Engineer: The target is the 4-hydroxyphenylacetate 3-monooxygenase reductase component from Micrococcales.

Target sequence: MTTPEPDPPVSEEARDEFRATMSRLASGVCVVAVRERHQDLAMTATSLVSVSLDPPTVLFTVHSDARLREAVEPGSRWAVSILGSGALAAADWLATPGRPAFDQLATVAHHRGDLSGAAILDDASAWLECETQWIRPAATHDVVVGRVLASARVPGSGGAVLHFHGRMTTIP

Starting minibinder: MTLDEIRKKIMTNRGVPFQLWYDEDGELFILIPEENVPKLNFSDFDITLITKYETKNEFGRIMRLVTYKLKEKQ

Backbone model:
Amino acid sequence: MTTPEPDPPVSEEARDEFRATMSRLASGVCVVAVRERHQDLAMTATSLVSVSLDPPTVLFTVHSDARLREAVEPGSRWAVSILGSGALAAADWLATPGRPAFDQLATVAHHRGDLSGAAILDDASAWLECETQWIRPAATHDVVVGRVLASARVPGSGGAVLHFHGRMTTIP
Amino acid sequence: MTLDEIRKKIMTNRGVPFQLWYDEDGELFILIPEENVPKLNFSDFDITLITKYETKNEFGRIMRLVTYKLKEKQ
Repeated sequence: MTTPEPDPPVSEEARDEFRATMSRLASGVCVVAVRERHQDLAMTATSLVSVSLDPPTVLFTVHSDARLREAVEPGSRWAVSILGSGALAAADWLATPGRPAFDQLATVAHHRGDLSGAAILDDASAWLECETQWIRPAATHDVVVGRVLASARVPGSGGAVLHFHGRMTTIP
Repeated sequence: MTLDEIRKKIMTNRGVPFQLWYDEDGELFILIPEENVPKLNFSDFDITLITKYETKNEFGRIMRLVTYKLKEKQ
């Protein structure tokens, strides 16, 4: 089977319109974290999807060139923090390009997941620990599918960080 | 000093994001949102502005970032 001819690049106007269109889909915000060689890597994501309840399975997307992509090969374990209302500053920071590649969570309060060793943010309202099952490319990104090993709601934690209409905000 | 020791000297409350690093020559730097600079305690350091720039983060928010070189006062 030959691969299809690649599509021509889209115009900047078309890209901007697509981004604006997608911004109308309100979404929760999470942080995907992995512990690699004594360092925490983390990224903010709005692409977390519940794929299946039986067995519990999620996916997220990551740019194919991202440092975190290399750390989530099949069999790797990672954590997802679903962000509560106290986590807005952390979400903005972790979504910012140009940050040094090391020590990314040193100023973001967190604790270790027992199964993954990865960071779970203290300001999460819920968390998951997952193991990568498989990865599939989709244009500039890879879809990472993970089996959920453990998950929990955080007692006493409430609210959410939301992304909507190009803004991050919180709800109680 | 270790980066942890430097963090303890400059951090005044939790929830202020920044990153510290040493370069190849042993010089100490901080990357921080400009609005958060007054929230840190730099009294033990001489600070020199290296870079100031804006960038959009993944969600379209404008982040105004500064890099300072930190030098411990003698």

Analyst: All structures and binding effects discussed here are predictions, not measurements.

Engineer: What does L31I+M63Y do to the binder?

Analyst: It is predicted to be tolerated, without gain, so the starting design remains the current lead. On strand 2, I31 trades target W93 and R99 for P100. On strand 5, Y63 adds hydrogen bonding to target D92, but binder N57 and E58 lose bonds to the target backbone. These changes may cancel out.

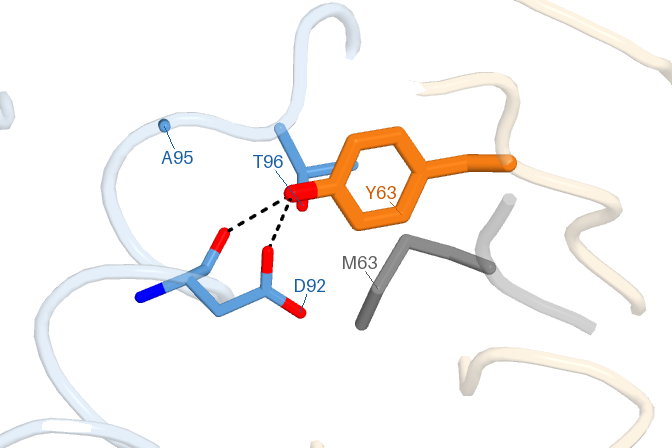
M63Y, with the old side chain gray, the new one orange, and target D92, A95 and T96 blue. The close-ups each come from a single predicted structure, whose polar contacts are dashed; the description keeps to bonds found in a majority of the models.

Engineer: And P33V?

Analyst: Predicted affinity increases, making this the current lead. Both side chains rest against target W93 from strand 2, and binder P17 now reaches target A89. Valine plausibly suits a strand better than proline while keeping the contact nonpolar.

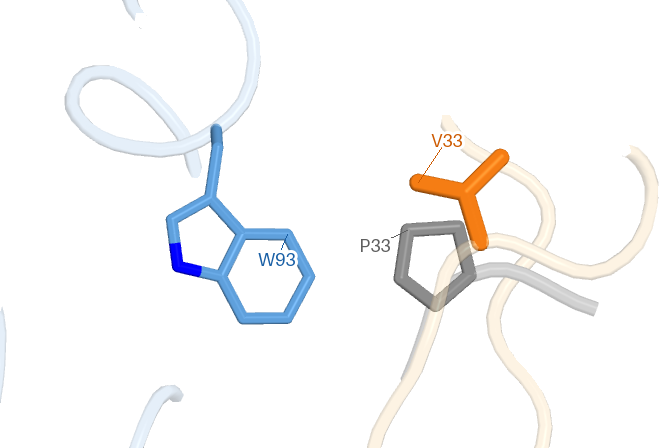
P33V beside target W93.

Engineer: What about M11Q+Q19L?

Analyst: It is predicted to be severely damaging and is dropped. The variant has no reliable placement on the target. In the current lead, loop residue M11 touches target T107, while Q19 on strand 1 hydrogen-bonds to target R99 and the backbone of P100 and F102. Leucine's side chain cannot make those bonds, a plausible cause, though M11Q may contribute.

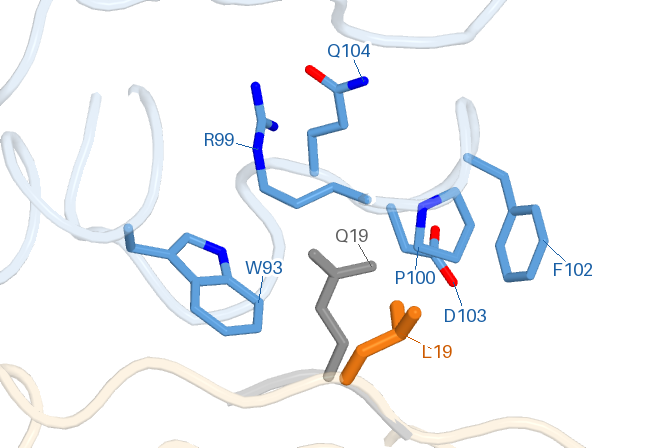
Q19L with target W93, R99, P100, F102, D103 and Q104.

Engineer: How does V16I+R61Y fare?

Analyst: It scores level with the current lead and is not kept. Loop position 16 stays marginal. On strand 5, Y61 replaces a salt bridge to target D92 with a hydrogen bond and reaches target G166 and M168. Binder Q19 and N57 lose hydrogen bonds, perhaps offsetting the added packing.

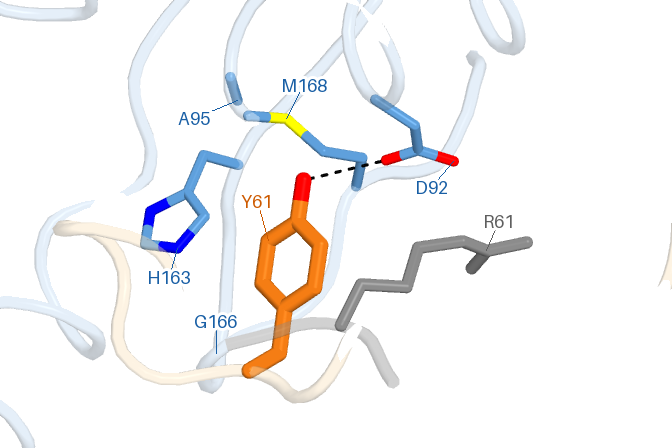
R61Y with target D92, A95, H163, G166 and M168.

Engineer: And I32P+N57L?

Analyst: This variant is far less likely to bind, by the model, and is discarded. No dependable bound structure emerges. Previously, I32 only grazes target W93, while N57 on strand 4 hydrogen-bonds to target D92. Proline could disrupt strand 2, and leucine puts a nonpolar group near a carboxylate; either might be responsible.

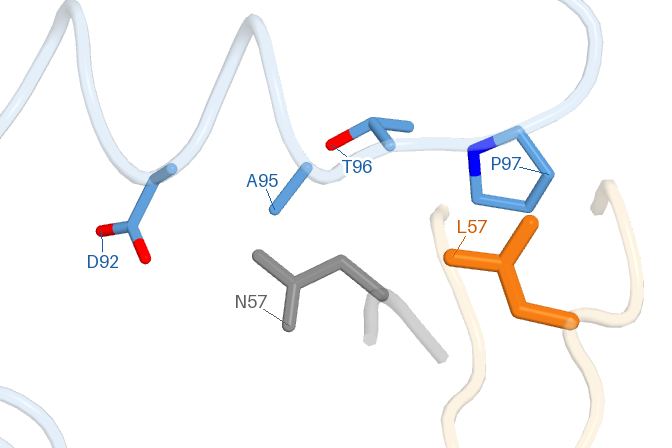
N57L overlaid on the earlier design's pose, with target D92, A95, T96 and P97.

Engineer: What happens with E58D+R61K?

Analyst: The pair is predicted to stabilize the complex and joins P33V in the current lead. D58 keeps the loop's backbone hydrogen bond with target A95, and K61 keeps the salt bridge to target D92. Binder N57 even loses a bond to that aspartate, so the contacts don't explain the gain.

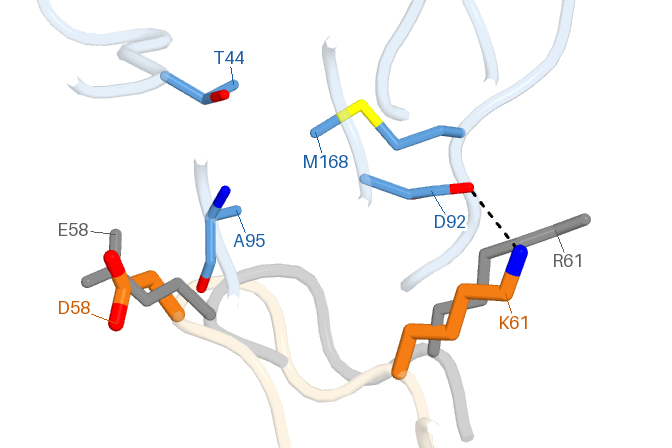
R61K and E58D with target T44, D92, A95 and M168.

Engineer: How about F18Y+M63R?

Analyst: Predicted affinity decreases sharply, so neither is kept. Y18 preserves the loop's contacts with target T107, and R63 adds a salt bridge to target D92. However, R7 on binder helix 1 loses target D103 and A106, and binder Q19 loses its bond to target R99. Those losses may outweigh the new bridge, but neither substitution can be singled out.

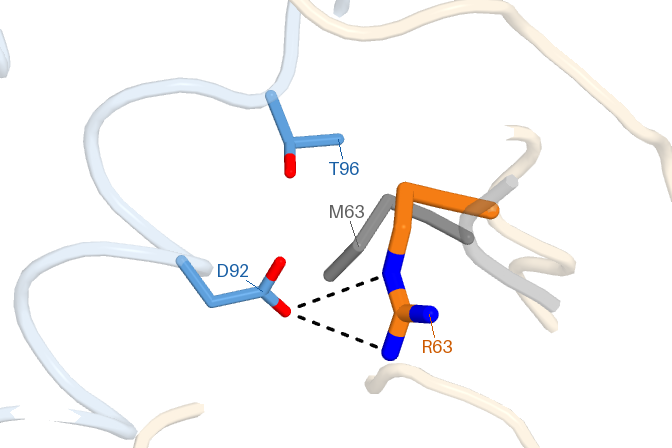
M63R beside target D92 and T96.

Engineer: What does F59I do?

Analyst: It is predicted to destabilize the complex, so F59 stays. That loop phenylalanine spans target T44, A45, T46, A95, H163 and M168. Isoleucine gains a backbone hydrogen bond to H163 but loses T44 through T46, suggesting that this patch needs the ring's reach.

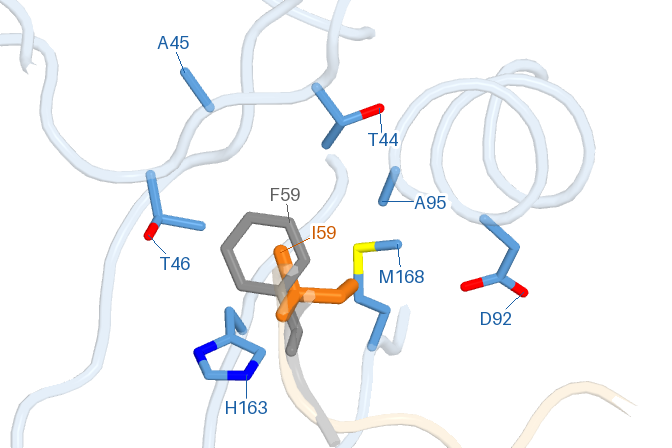
F59I with target T44, A45, T46, D92, A95, H163 and M168.

Engineer: And K56E?

Analyst: Predicted affinity is essentially unchanged, and the current lead stands. On strand 4, K56 sits near the similarly positive target R19, and glutamate turns that into a salt bridge. The pairing may be too exposed to water to matter much.

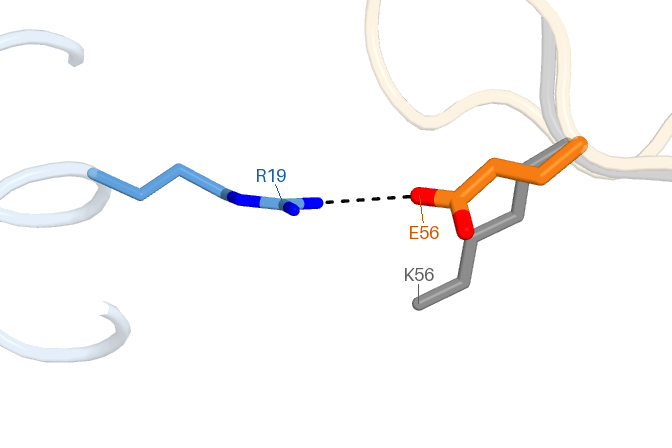
K56E beside target R19.

Engineer: What about L31V?

Analyst: It scores below the current lead and is dropped. Valine keeps target W93 but exchanges R99 for P100, and binder Q19 loses its bond to target R99. The earlier L31I variant also loses R99 packing without a net penalty, so valine's smaller size may matter more, though M63Y clouds that comparison.

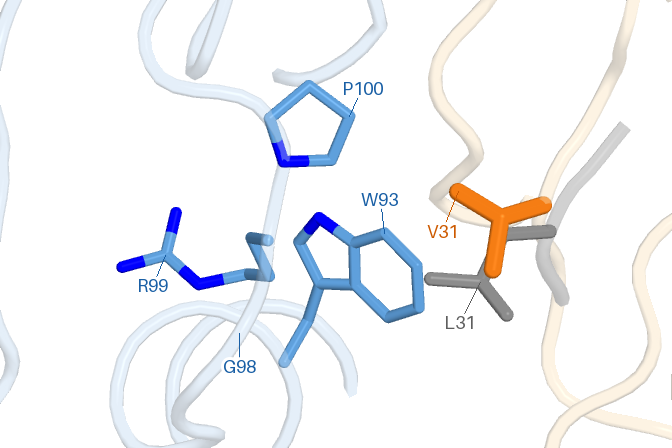
L31V with target W93, G98, R99 and P100.

Engineer: How does Y53P+K56E do?

Analyst: It is predicted to be neutral and is not carried forward. Proline removes the loop tyrosine's faint contact with target G98, and E56 again pairs with target R19. Neither interaction appears important.

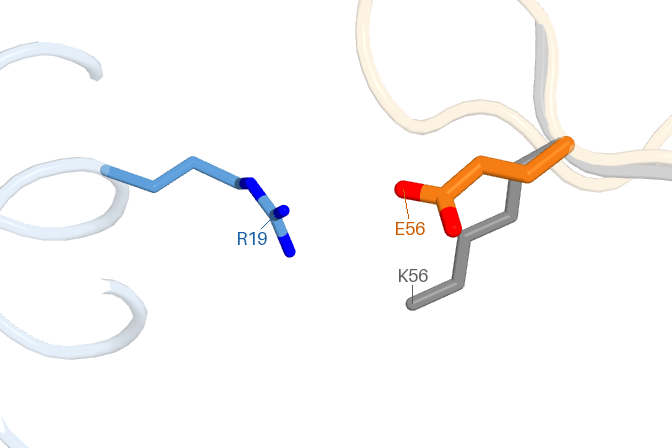
K56E in the Y53P+K56E variant, with target R19.

Engineer: And F18L+T55M?

Analyst: This pair is predicted to be damaging and is set aside. L18 retains its contacts with target T107, and M55 on strand 4 meets target P97 more fully than threonine does. Binder Q19 shifts its packing from target P100 to D103 and Q104. That shift might be the cost, but which substitution causes it is unclear.

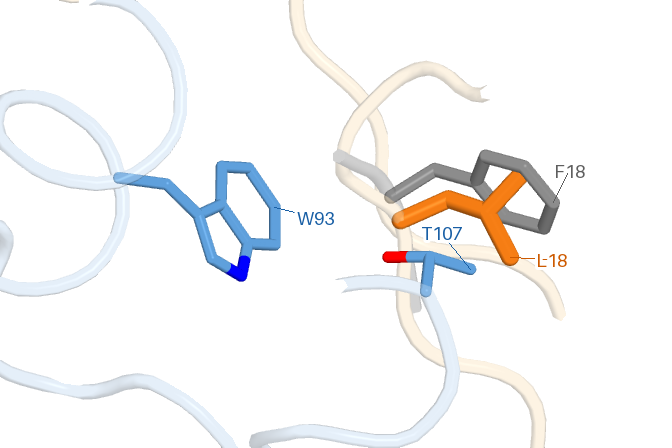
F18L beside target W93 and T107.

Engineer: What comes of V16H+F18W?

Analyst: It is about as likely to bind as the current lead, by the model, and is not adopted. H16 has no lasting target contact, while W18 still lies against target T107. Position 18 hydrogen-bonds there through its backbone, which probably explains why the bond survives different side chains.

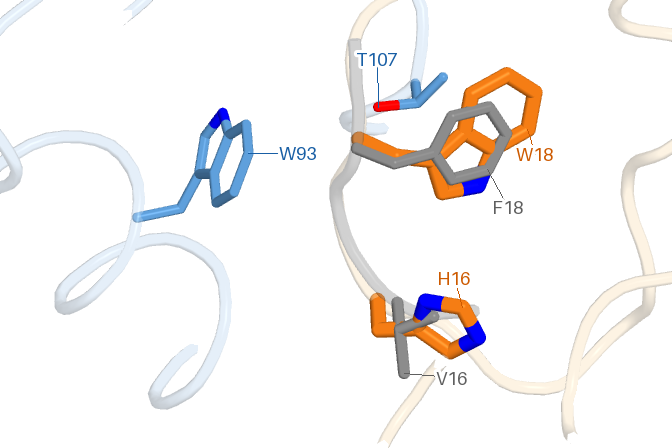
F18W and V16H with target W93 and T107.

Engineer: How about L20V+Y53P?

Analyst: It is predicted to be advantageous and becomes the current lead. Neither V20 on strand 1 nor P53 consistently touches the target. Binder Q19 gains contact with target Q104, while binder N57 loses its bond to the backbone of target D92. An effect on the binder's own shape is plausible. The neutral Y53P+K56E result points toward L20V, but no variant isolates it.

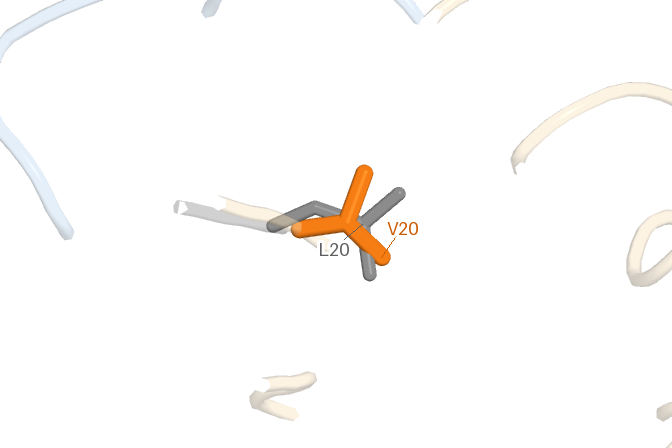
L20V, with no target residue close enough to draw.

Engineer: And I32T+E72R?

Analyst: Predicted affinity holds steady, so neither is retained. Threonine, β-branched like isoleucine, still just brushes target W93. Position 72 on strand 5 makes no persistent target contact with either charge.

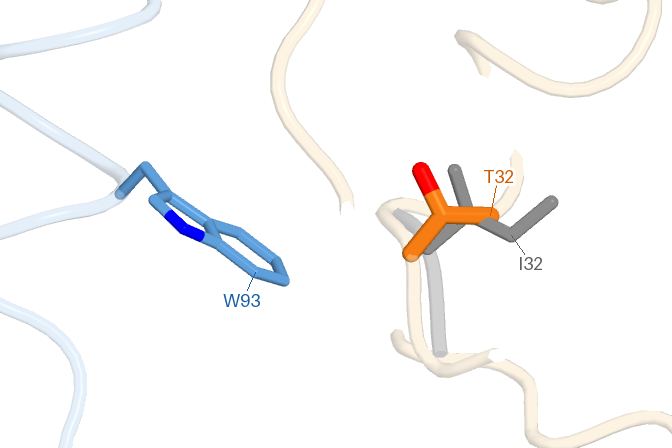
I32T beside target W93.

Engineer: What about I32T+K56E?

Analyst: It scores about the same as the current lead, which stays. T32 again skims target W93, and E56 swaps a glancing contact with target P97 for the salt bridge to target R19, once more without evident benefit.

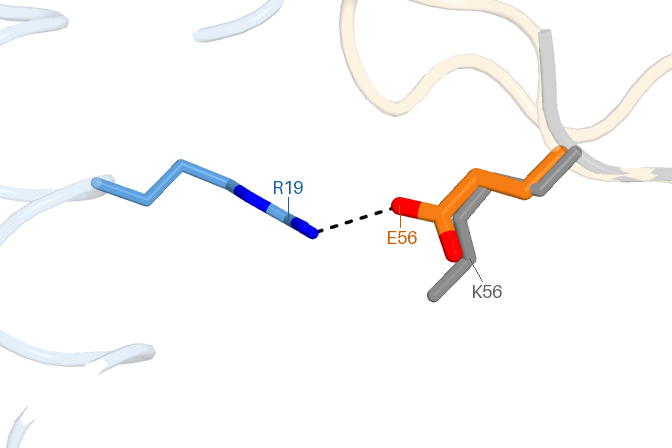
K56E in the I32T+K56E variant, with target R19.

Engineer: Which design is best overall?

Analyst: The one carrying L20V+P33V+Y53P+E58D+R61K. It scores far above the start, and its interface is predicted with confidence.

Final sequence: MTLDEIRKKIMTNRGVPFQVWYDEDGELFILIVEENVPKLNFSDFDITLITKPETKNDFGKIMRLVTYKLKEKQ

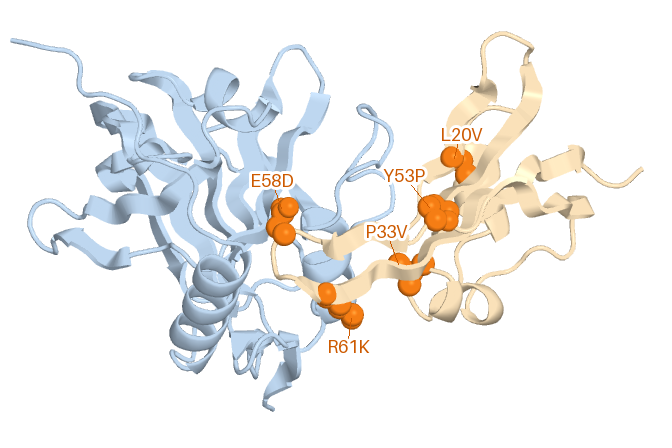
The whole final complex, with the target pale blue, the binder pale orange, and side chains that differ from the start as orange spheres.

Engineer: So what does this target want from a binder?

Analyst: The predictions favor nonpolar packing around target W93, supplied by binder P17, L31 and V33, with binder W21 against target P100 and F102. They favor a broad aromatic side chain at position 59, reaching from target T44 to M168.

The best design's polar contacts include glutamine at 19 bonding to the target's R99–F102 loop, and positive side chains at 7 and 61 facing target D103 and D92, although a variant with Y61 is tolerated. Positions 18 and 58 bond through their backbones to target T107 and A95.

The predictions argue against a smaller side chain such as isoleucine at 59 or valine at 31. They also disfavor M11Q+Q19L, I32P+N57L, F18Y+M63R and F18L+T55M, each judged only as a pair. An extra salt bridge brings no predicted gain in these variants, whereas subtle substitutions that preserve the main contacts sometimes do.